A tryptophan sits in the middle of this binding site, on a helical stretch lined with leucine, alanine, proline and phenylalanine and bordered by loops. The site belongs to a coenzyme Q-binding protein COQ10 START domain-containing protein from Aphanomyces, the target for a 76-residue minibinder.

Target sequence: MSFFTSFDSFKTTRIHATSAQVFNVLKRVEHWPVWDVDLKKVTLDTPASTPLNSTKGTLFMKNYGGGEHAFAIQNVDEARHFEYYTRLPGVDSEWYWTWSEHPTDGYVDMKMGVRVHGGAALLWRGALAPFLGSAFDSCLKNFKSLAEHGHVDGQDFTHLYQ

Starting binder: SLEAKKAHIQGKLATYEALYAAAKAELEDFEAHGGTGHLTPEEEEQLKEIIAAIKMMIKILKEMLQKTKEEIAAAQ

The two are predicted to dock like this:
Amino acid sequence: MSFFTSFDSFKTTRIHATSAQVFNVLKRVEHWPVWDVDLKKVTLDTPASTPLNSTKGTLFMKNYGGGEHAFAIQNVDEARHFEYYTRLPGVDSEWYWTWSEHPTDGYVDMKMGVRVHGGAALLWRGALAPFLGSAFDSCLKNFKSLAEHGHVDGQDFTHLYQ
Amino acid sequence: SLEAKKAHIQGKLATYEALYAAAKAELEDFEAHGGTGHLTPEEEEQLKEIIAAIKMMIKILKEMLQKTKEEIAAAQ
Repeated sequence: MSFFTSFDSFKTTRIHATSAQVFNVLKRVEHWPVWDVDLKKVTLDTPASTPLNSTKGTLFMKNYGGGEHAFAIQNVDEARHFEYYTRLPGVDSEWYWTWSEHPTDGYVDMKMGVRVHGGAALLWRGALAPFLGSAFDSCLKNFKSLAEHGHVDGQDFTHLYQ
Repeated sequence: SLEAKKAHIQGKLATYEALYAAAKAELEDFEAHGGTGHLTPEEEEQLKEIIAAIKMMIKILKEMLQKTKEEIAAAQ
């Protein structure tokens, strides 16, 4: 039984690519600013040889007050799931991607979302309500274009994902 | 719409500023009574954490309100 508040918020998109192509984009964590509209930079605090599920780093935000947020990658399944943990004032959060492949039809259905837990969770839900969904939609639009065609807003990034 | 997004953010900001003021007043009242009264040390720390969270939320809402206003102006 849970006595703490929580919420889960997400958006979905259909990507005409393989599961492997989706994961190839996601696993390049320092390149997340190419498609994530809210990130300025991502740095990793663990050696490059570190398994993804043990990888830690810092997110540098260009929106939402800016700032630097420590994060830890966890629960990676190359076929279906990627997430990271970060702490915000009053809550713990897991930011995640989940996808399911439809190989006969040549596409992946992908979800991008966040689970938030803690005493301030409902306050965070209320504060983010005006713009969280549209931020997810914008990131997914860019991610889709990148995974399908190698470009975002007409700029070619294929060289980063070879 | 952008106008609807702006109004939504303005309403949230007003609510969260009121919550911030109320939480700050509660902490100041506790401190004015020498840190004695109805708050345990754990409850005092929880109140301080909630105040910090609301402060960050207000900062975010203010920045997004300004960005939304700029988007509206650019669309005209």

All structures and binding outcomes described here were predicted by a model, not measured.

The starting binder met the target with two helices. Helix 1 laid His8, Ile9, Lys12 and Tyr16 along the target's helical stretch. Helix 2 covered the target's Leu123 and Trp124 and reached the loops carrying Tyr64 and Pro89. Each round edited the baseline, meaning the best binder up to that point.

Round 1 combined Ile50Asn and Glu63Ala, and the pair outperformed the starting binder in silico. On helix 2, Asn50 stayed against the target's Leu123 but let go of Ala120. Ala63 gave up the glutamate's hydrogen bond to the backbone of target Gly65 and rested against Tyr64 instead. A methyl group may suit that aromatic neighbor better than a charge, though either edit could account for the gain. Both entered the baseline.

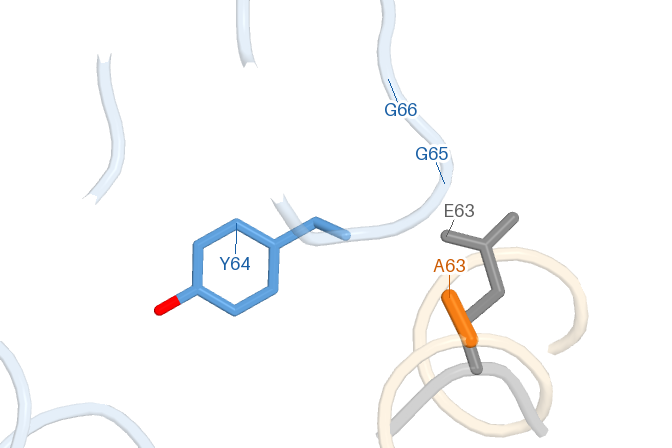
Glu63Ala near target Tyr64, Gly65 and Gly66, with the old side chain in gray, the new one in orange and target residues in blue. Only one of the repeated predictions is pictured each time, with dashes for its possible hydrogen bonds; only those that persist from model to model count as bonds in the text.

Round 2, Ala53Ser with Met56Val, was predicted to weaken binding greatly. Both original residues had leaned on the target's Pro89, and Met56 had also reached Trp124. The binder now sat differently, with Ser53 against target Leu123 and Val56 lacking a lasting partner. The short, branched valine may have been unable to span the same gap.

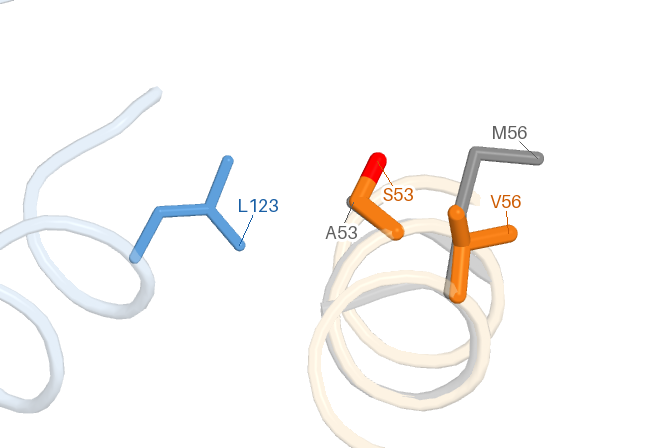
Ala53Ser and Met56Val near target Leu123, with the old binder overlaid on the new pose.

Round 3 introduced His8Leu on helix 1, which was predicted to strengthen binding. Histidine had touched the target's Pro130, whereas leucine covered both Pro130 and Phe131. The binder's Lys5 and Lys12 also picked up Phe131. Those two nonpolar rings probably suited a hydrocarbon side chain better than a polar imidazole, and Leu8 was carried forward.

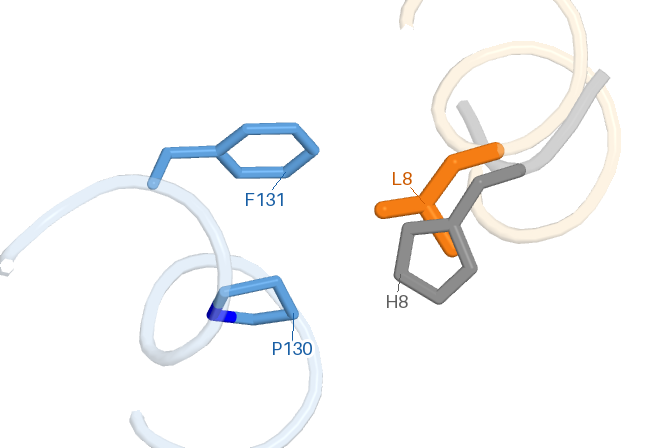
His8Leu beside target Pro130 and Phe131.

In round 4, Asn50Ile and Ile60Leu underperformed the baseline by a wide margin in silico. Ile50 regained the target's Ala120, and Leu60 added Tyr64 while holding Trp124, but the binder's Gln46 slipped off target Gly119. The contacts do not readily explain so large a drop. Neither edit was kept.

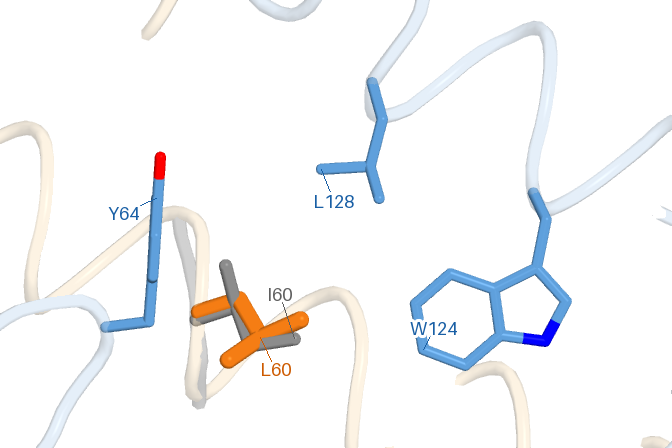
Ile60Leu among target Tyr64, Trp124 and Leu128.

Round 5 paired Ile54Phe with Met57Trp, and predicted binding weakened sharply. In the middle of helix 2, Ile54 had rested on the target's Leu123, and Met57 had fitted among Leu123, Trp124 and Ala127. With both aromatics present, the binder could not be placed reliably. The rings may simply have been too bulky for the center of the interface.

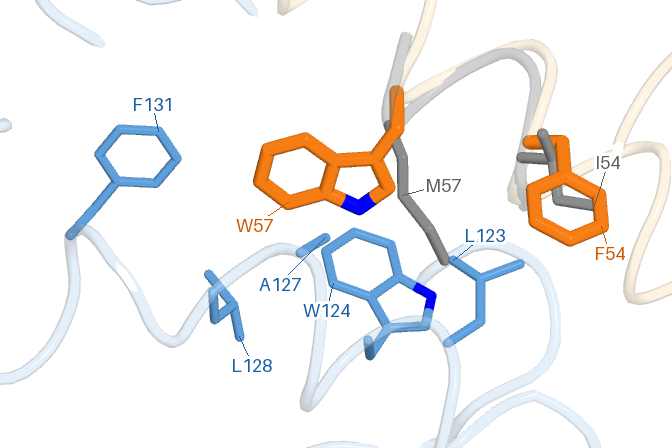
Met57Trp and Ile54Phe with target Leu123, Trp124, Ala127, Leu128 and Phe131.

Lys5Arg and Lys12Met, in round 6, heavily underperformed in silico. Arg5 lost its hold on the target's Phe131. Met12 kept the lysine's packing against target Ala127, Pro130 and Phe131, but not its hydrogen bond to the Gly126 backbone. Methionine can mimic lysine's greasy stem but has no donor at its tip, a plausible reason for the loss.

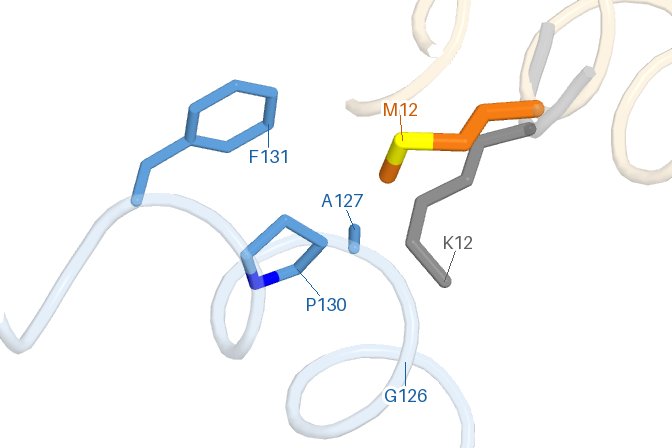
Lys12Met alongside target Gly126, Ala127, Pro130 and Phe131.

Round 7 tried Glu49Ser and Leu61Met, which were predicted to weaken binding. Glu49 had formed a salt bridge with Arg87 on a target strand and lain against Gly90. The short, neutral serine only grazed Gly90. Binder position 61 was marginal both before and after, so the missing charge pair is the likelier cause.

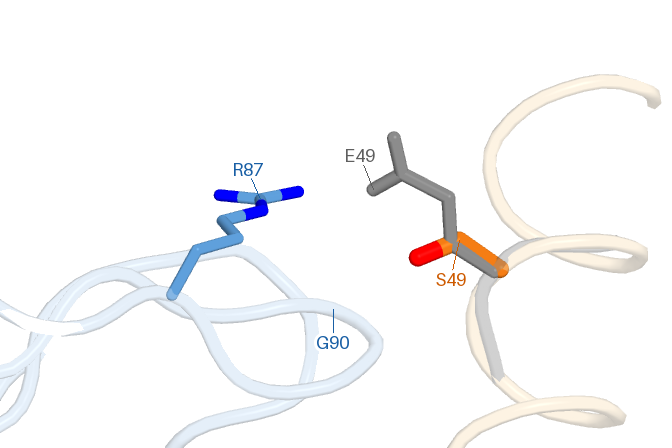
Glu49Ser near target Arg87 and Gly90.

With Leu8Ala and Ala52Arg, the round 8 binder underperformed in silico. Alanine no longer reached the target's Pro130 and Phe131, and the binder's Lys5 also came off Phe131. Arg52 merely brushed target Pro89, as the alanine there had, so it apparently offered nothing to offset the lost packing.

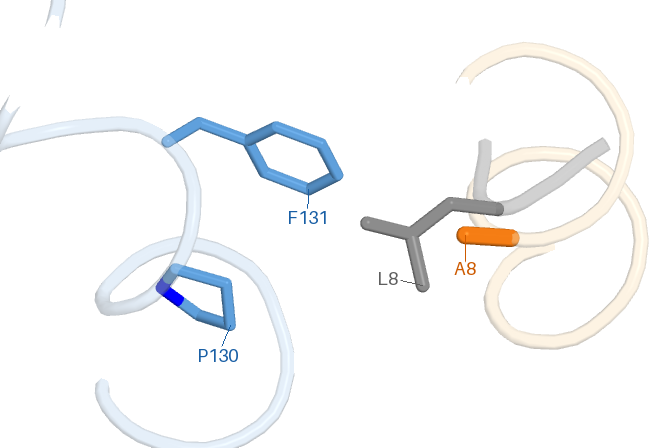
Leu8Ala facing target Pro130 and Phe131.

Round 9 brought Tyr16His and Ala53Met, together predicted to weaken binding severely. Tyr16 had lain along the target helix, hydrogen bonding to the backbone at Leu123 and Ala127, while Ala53 had sat against target Pro89. The variant gave no trustworthy arrangement to inspect. Histidine may have been too short to make those bonds, or methionine too long for its space.

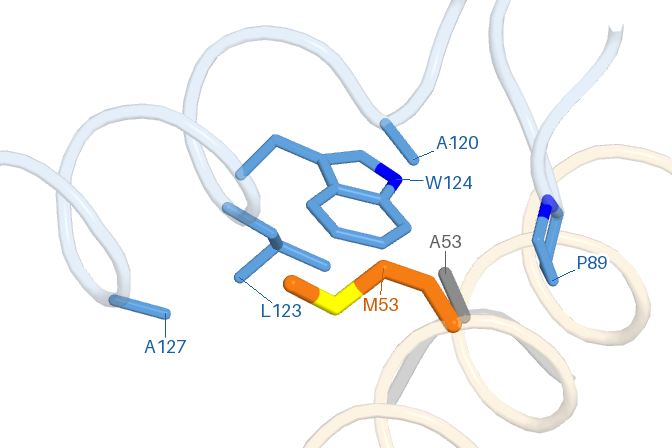
Ala53Met amid target Pro89, Ala120, Leu123, Trp124 and Ala127.

Met64His, the sole edit of round 10, underperformed the baseline in silico. Like methionine, histidine lay against the target's Tyr64 and Phe131. However, while the binder's Ile60 gained Phe131, its Lys5, Leu8 and Ile9 all lost it. A rigid ring on helix 2 may have disturbed how the two helices shared that phenylalanine.

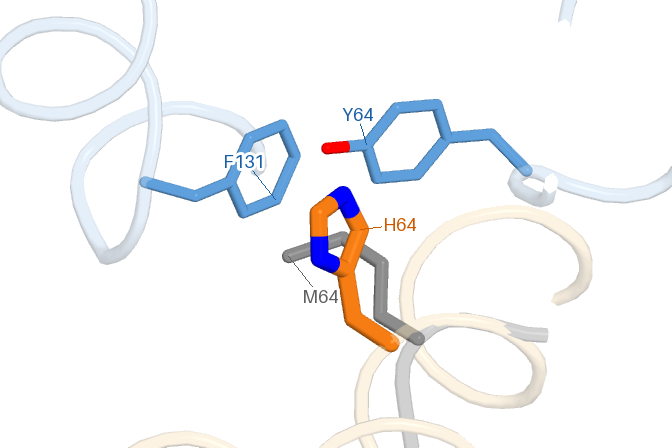
Met64His with target Tyr64 and Phe131.

Round 11 combined Ala52Glu and Met64Gln, leaving predicted binding about the same. Glu52 still only skimmed the target's Pro89. Gln64 kept both aromatic partners and added a hydrogen bond to the backbone of target Tyr64, but the binder's Leu8 and Lys12 lost Phe131. The gains and losses may have canceled, and the baseline stood.

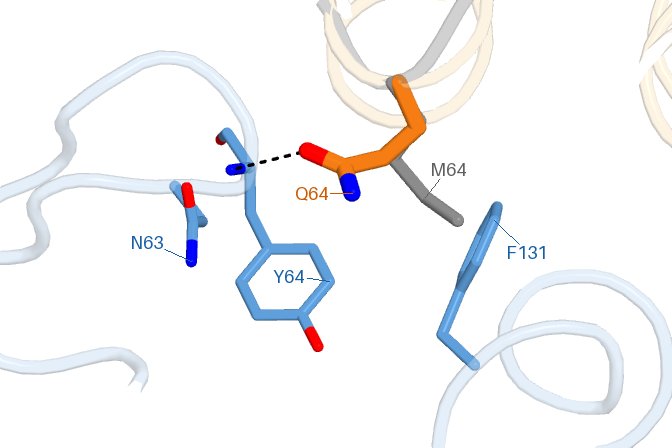
Met64Gln near target Asn63, Tyr64 and Phe131.

In round 12, Lys12Ser and Ala63Tyr were predicted to weaken binding substantially. Tyr63 kept its contact with the target's Tyr64 and gained a hydrogen bond to target Asn63. Ser12 lost the bond to target Gly126 and hardly reached the surface. As in round 6, a large drop accompanied the removal of Lys12, although the tyrosine may have contributed.

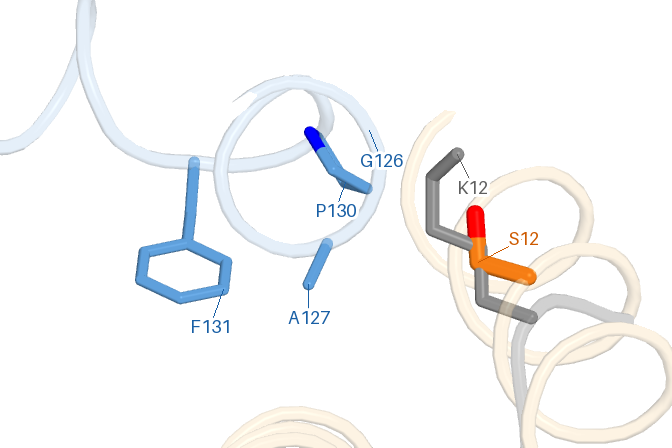
Lys12Ser opposite target Gly126, Ala127, Pro130 and Phe131.

Round 13 tested Lys5Arg alone, and it roughly matched the baseline in silico. Arginine, also long and positively charged, lay on the target's Phe131 as lysine had. The edit was not adopted, but its neutrality points to Lys12Met as the main liability in round 6.

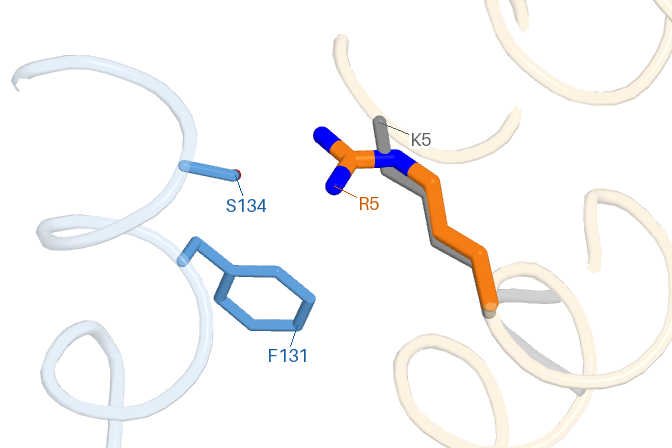
Lys5Arg near target Phe131 and Ser134.

Leu8Phe followed in round 14 and was predicted to weaken binding. Phenylalanine still touched the target's Pro130 and Phe131, but its binder neighbors gave ground: Lys5 lost Phe131, and Lys12 lost Ala127 and Pro130. The larger ring probably crowded them, which suggests that size matters here as well as hydrophobicity.

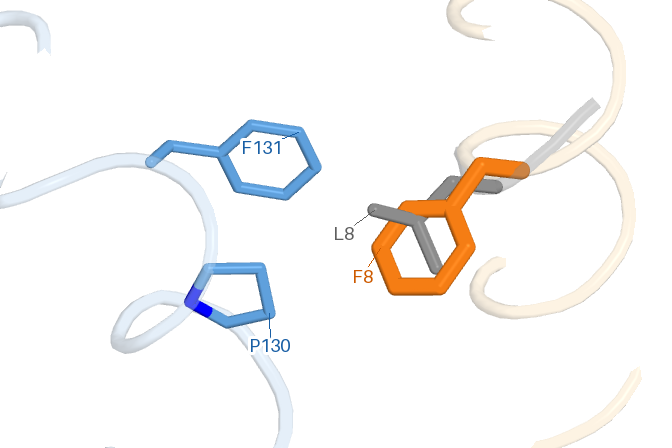
Leu8Phe next to target Pro130 and Phe131.

Round 15 made the single edit Ala53Ile, which underperformed drastically in silico. Isoleucine left the target's Pro89 for Ala120 and Leu123, and the binder's Lys5, Lys12 and Gln46 each lost a partner. Changes on both helices suggest that the branched side chain did not fit the alanine's space and nudged the whole binder.

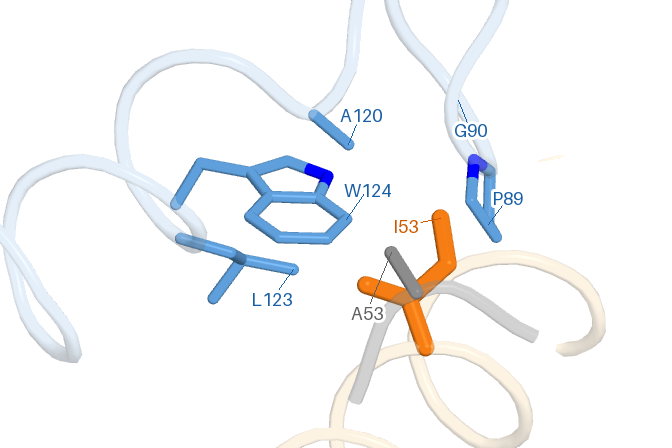
Ala53Ile among target Pro89, Gly90, Ala120, Leu123 and Trp124.

Lys5Trp, in round 16, made little difference to predicted binding. The indole covered the target's Phe131 and extended to Ser134, while the binder's Lys12 came away from Ala127 and Phe131. This edge of the interface seemed to have room for bulk without rewarding it, and Lys5 stayed.

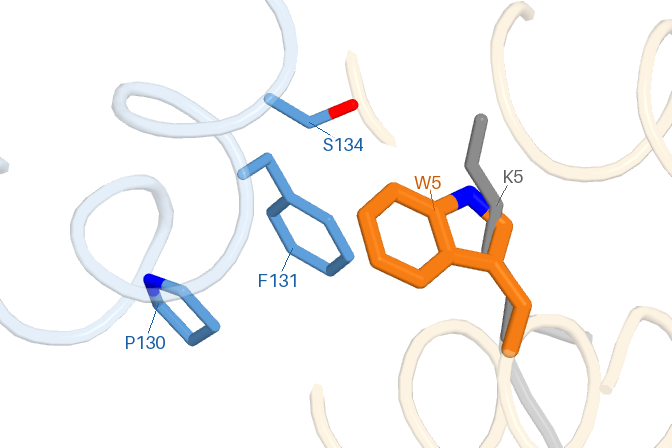
Lys5Trp beside target Pro130, Phe131 and Ser134.

Round 17 joined Ala53Val to Met64Ile, and the variant underperformed by a large margin in silico. Ile64 retained the target's Tyr64 and Phe131. Val53 kept target Pro89 but also pressed on Ala120 and Leu123, and the binder's Met57 lost Leu123. Given round 15, crowding at position 53 is the likelier explanation.

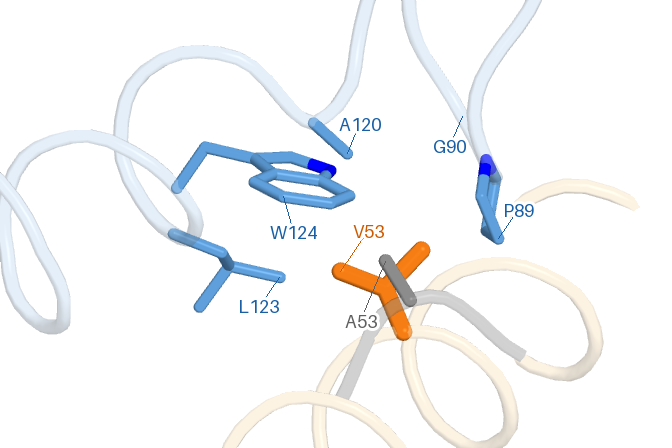
Ala53Val with target Pro89, Gly90, Ala120, Leu123 and Trp124.

In round 18, Ile54Leu and Met57Leu were predicted to strengthen binding. Leu54 stayed on the target's Leu123, while Leu57 kept Leu123, Trp124 and Ala127 and added Leu128. The binder's Gln46 also gained a hydrogen bond to the backbone of target Gly119. Unlike the aromatics of round 5, the leucines changed shape with little change in volume, perhaps giving a closer fit. Both were kept, and neither can be credited alone.

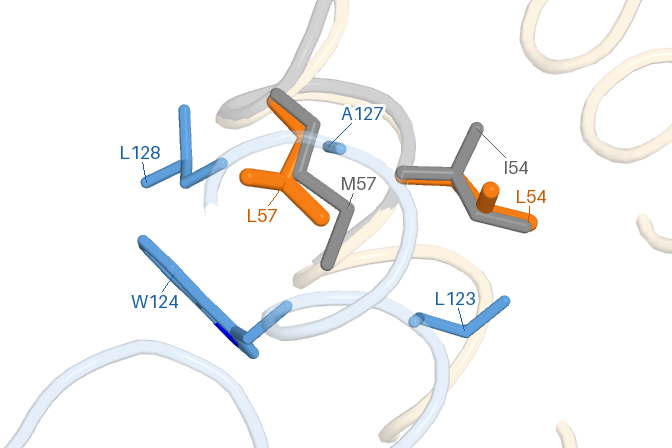
Met57Leu and Ile54Leu against target Leu123, Trp124, Ala127 and Leu128.

The best design overall carried His8Leu, Ile50Asn, Ile54Leu, Met57Leu and Glu63Ala. It far outperformed the starting binder in silico, and its interface was predicted with confidence.

Final binder: SLEAKKALIQGKLATYEALYAAAKAELEDFEAHGGTGHLTPEEEEQLKENIAALKMLIKILKAMLQKTKEEIAAAQ

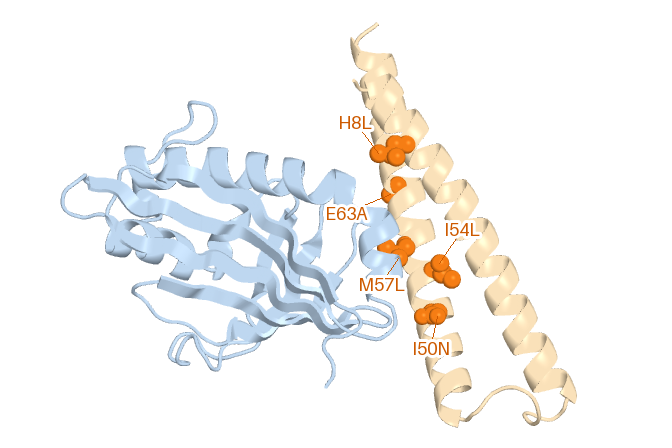
The final complex, with the target in pale blue, the binder in pale orange and the side chains that differ from the start as orange spheres.

For this target, the predictions favor medium-sized aliphatic side chains over the nonpolar helical surface. Leucines at binder positions 54 and 57 together suited the patch around target Leu123 and Trp124, and leucine at position 8 suited Pro130 and Phe131. Aromatic replacements at these positions fared worse. Binder position 53, against target Pro89, appears to need alanine, since every variant with something larger fell far behind, although only isoleucine was tried alone. The binder's Met56 and Ile60, both on Trp124, also look worth keeping, on the evidence of paired edits.

Around that core, the predictions favor polar groups with enough reach: the binder's Lys12 and Tyr16 for the backbone of the target helix, and Glu49 for target Arg87. Variants that replaced any of them lost ground, always in company with another edit. Asn50 and Ala63 were favored as a pair, and binder position 64 seemed to prefer a flexible methionine or glutamine to histidine. Position 5 was forgiving, accepting lysine, arginine or tryptophan. The changes the predictions most consistently disfavored were adding bulk at the center of the interface and removing the polar anchors around it.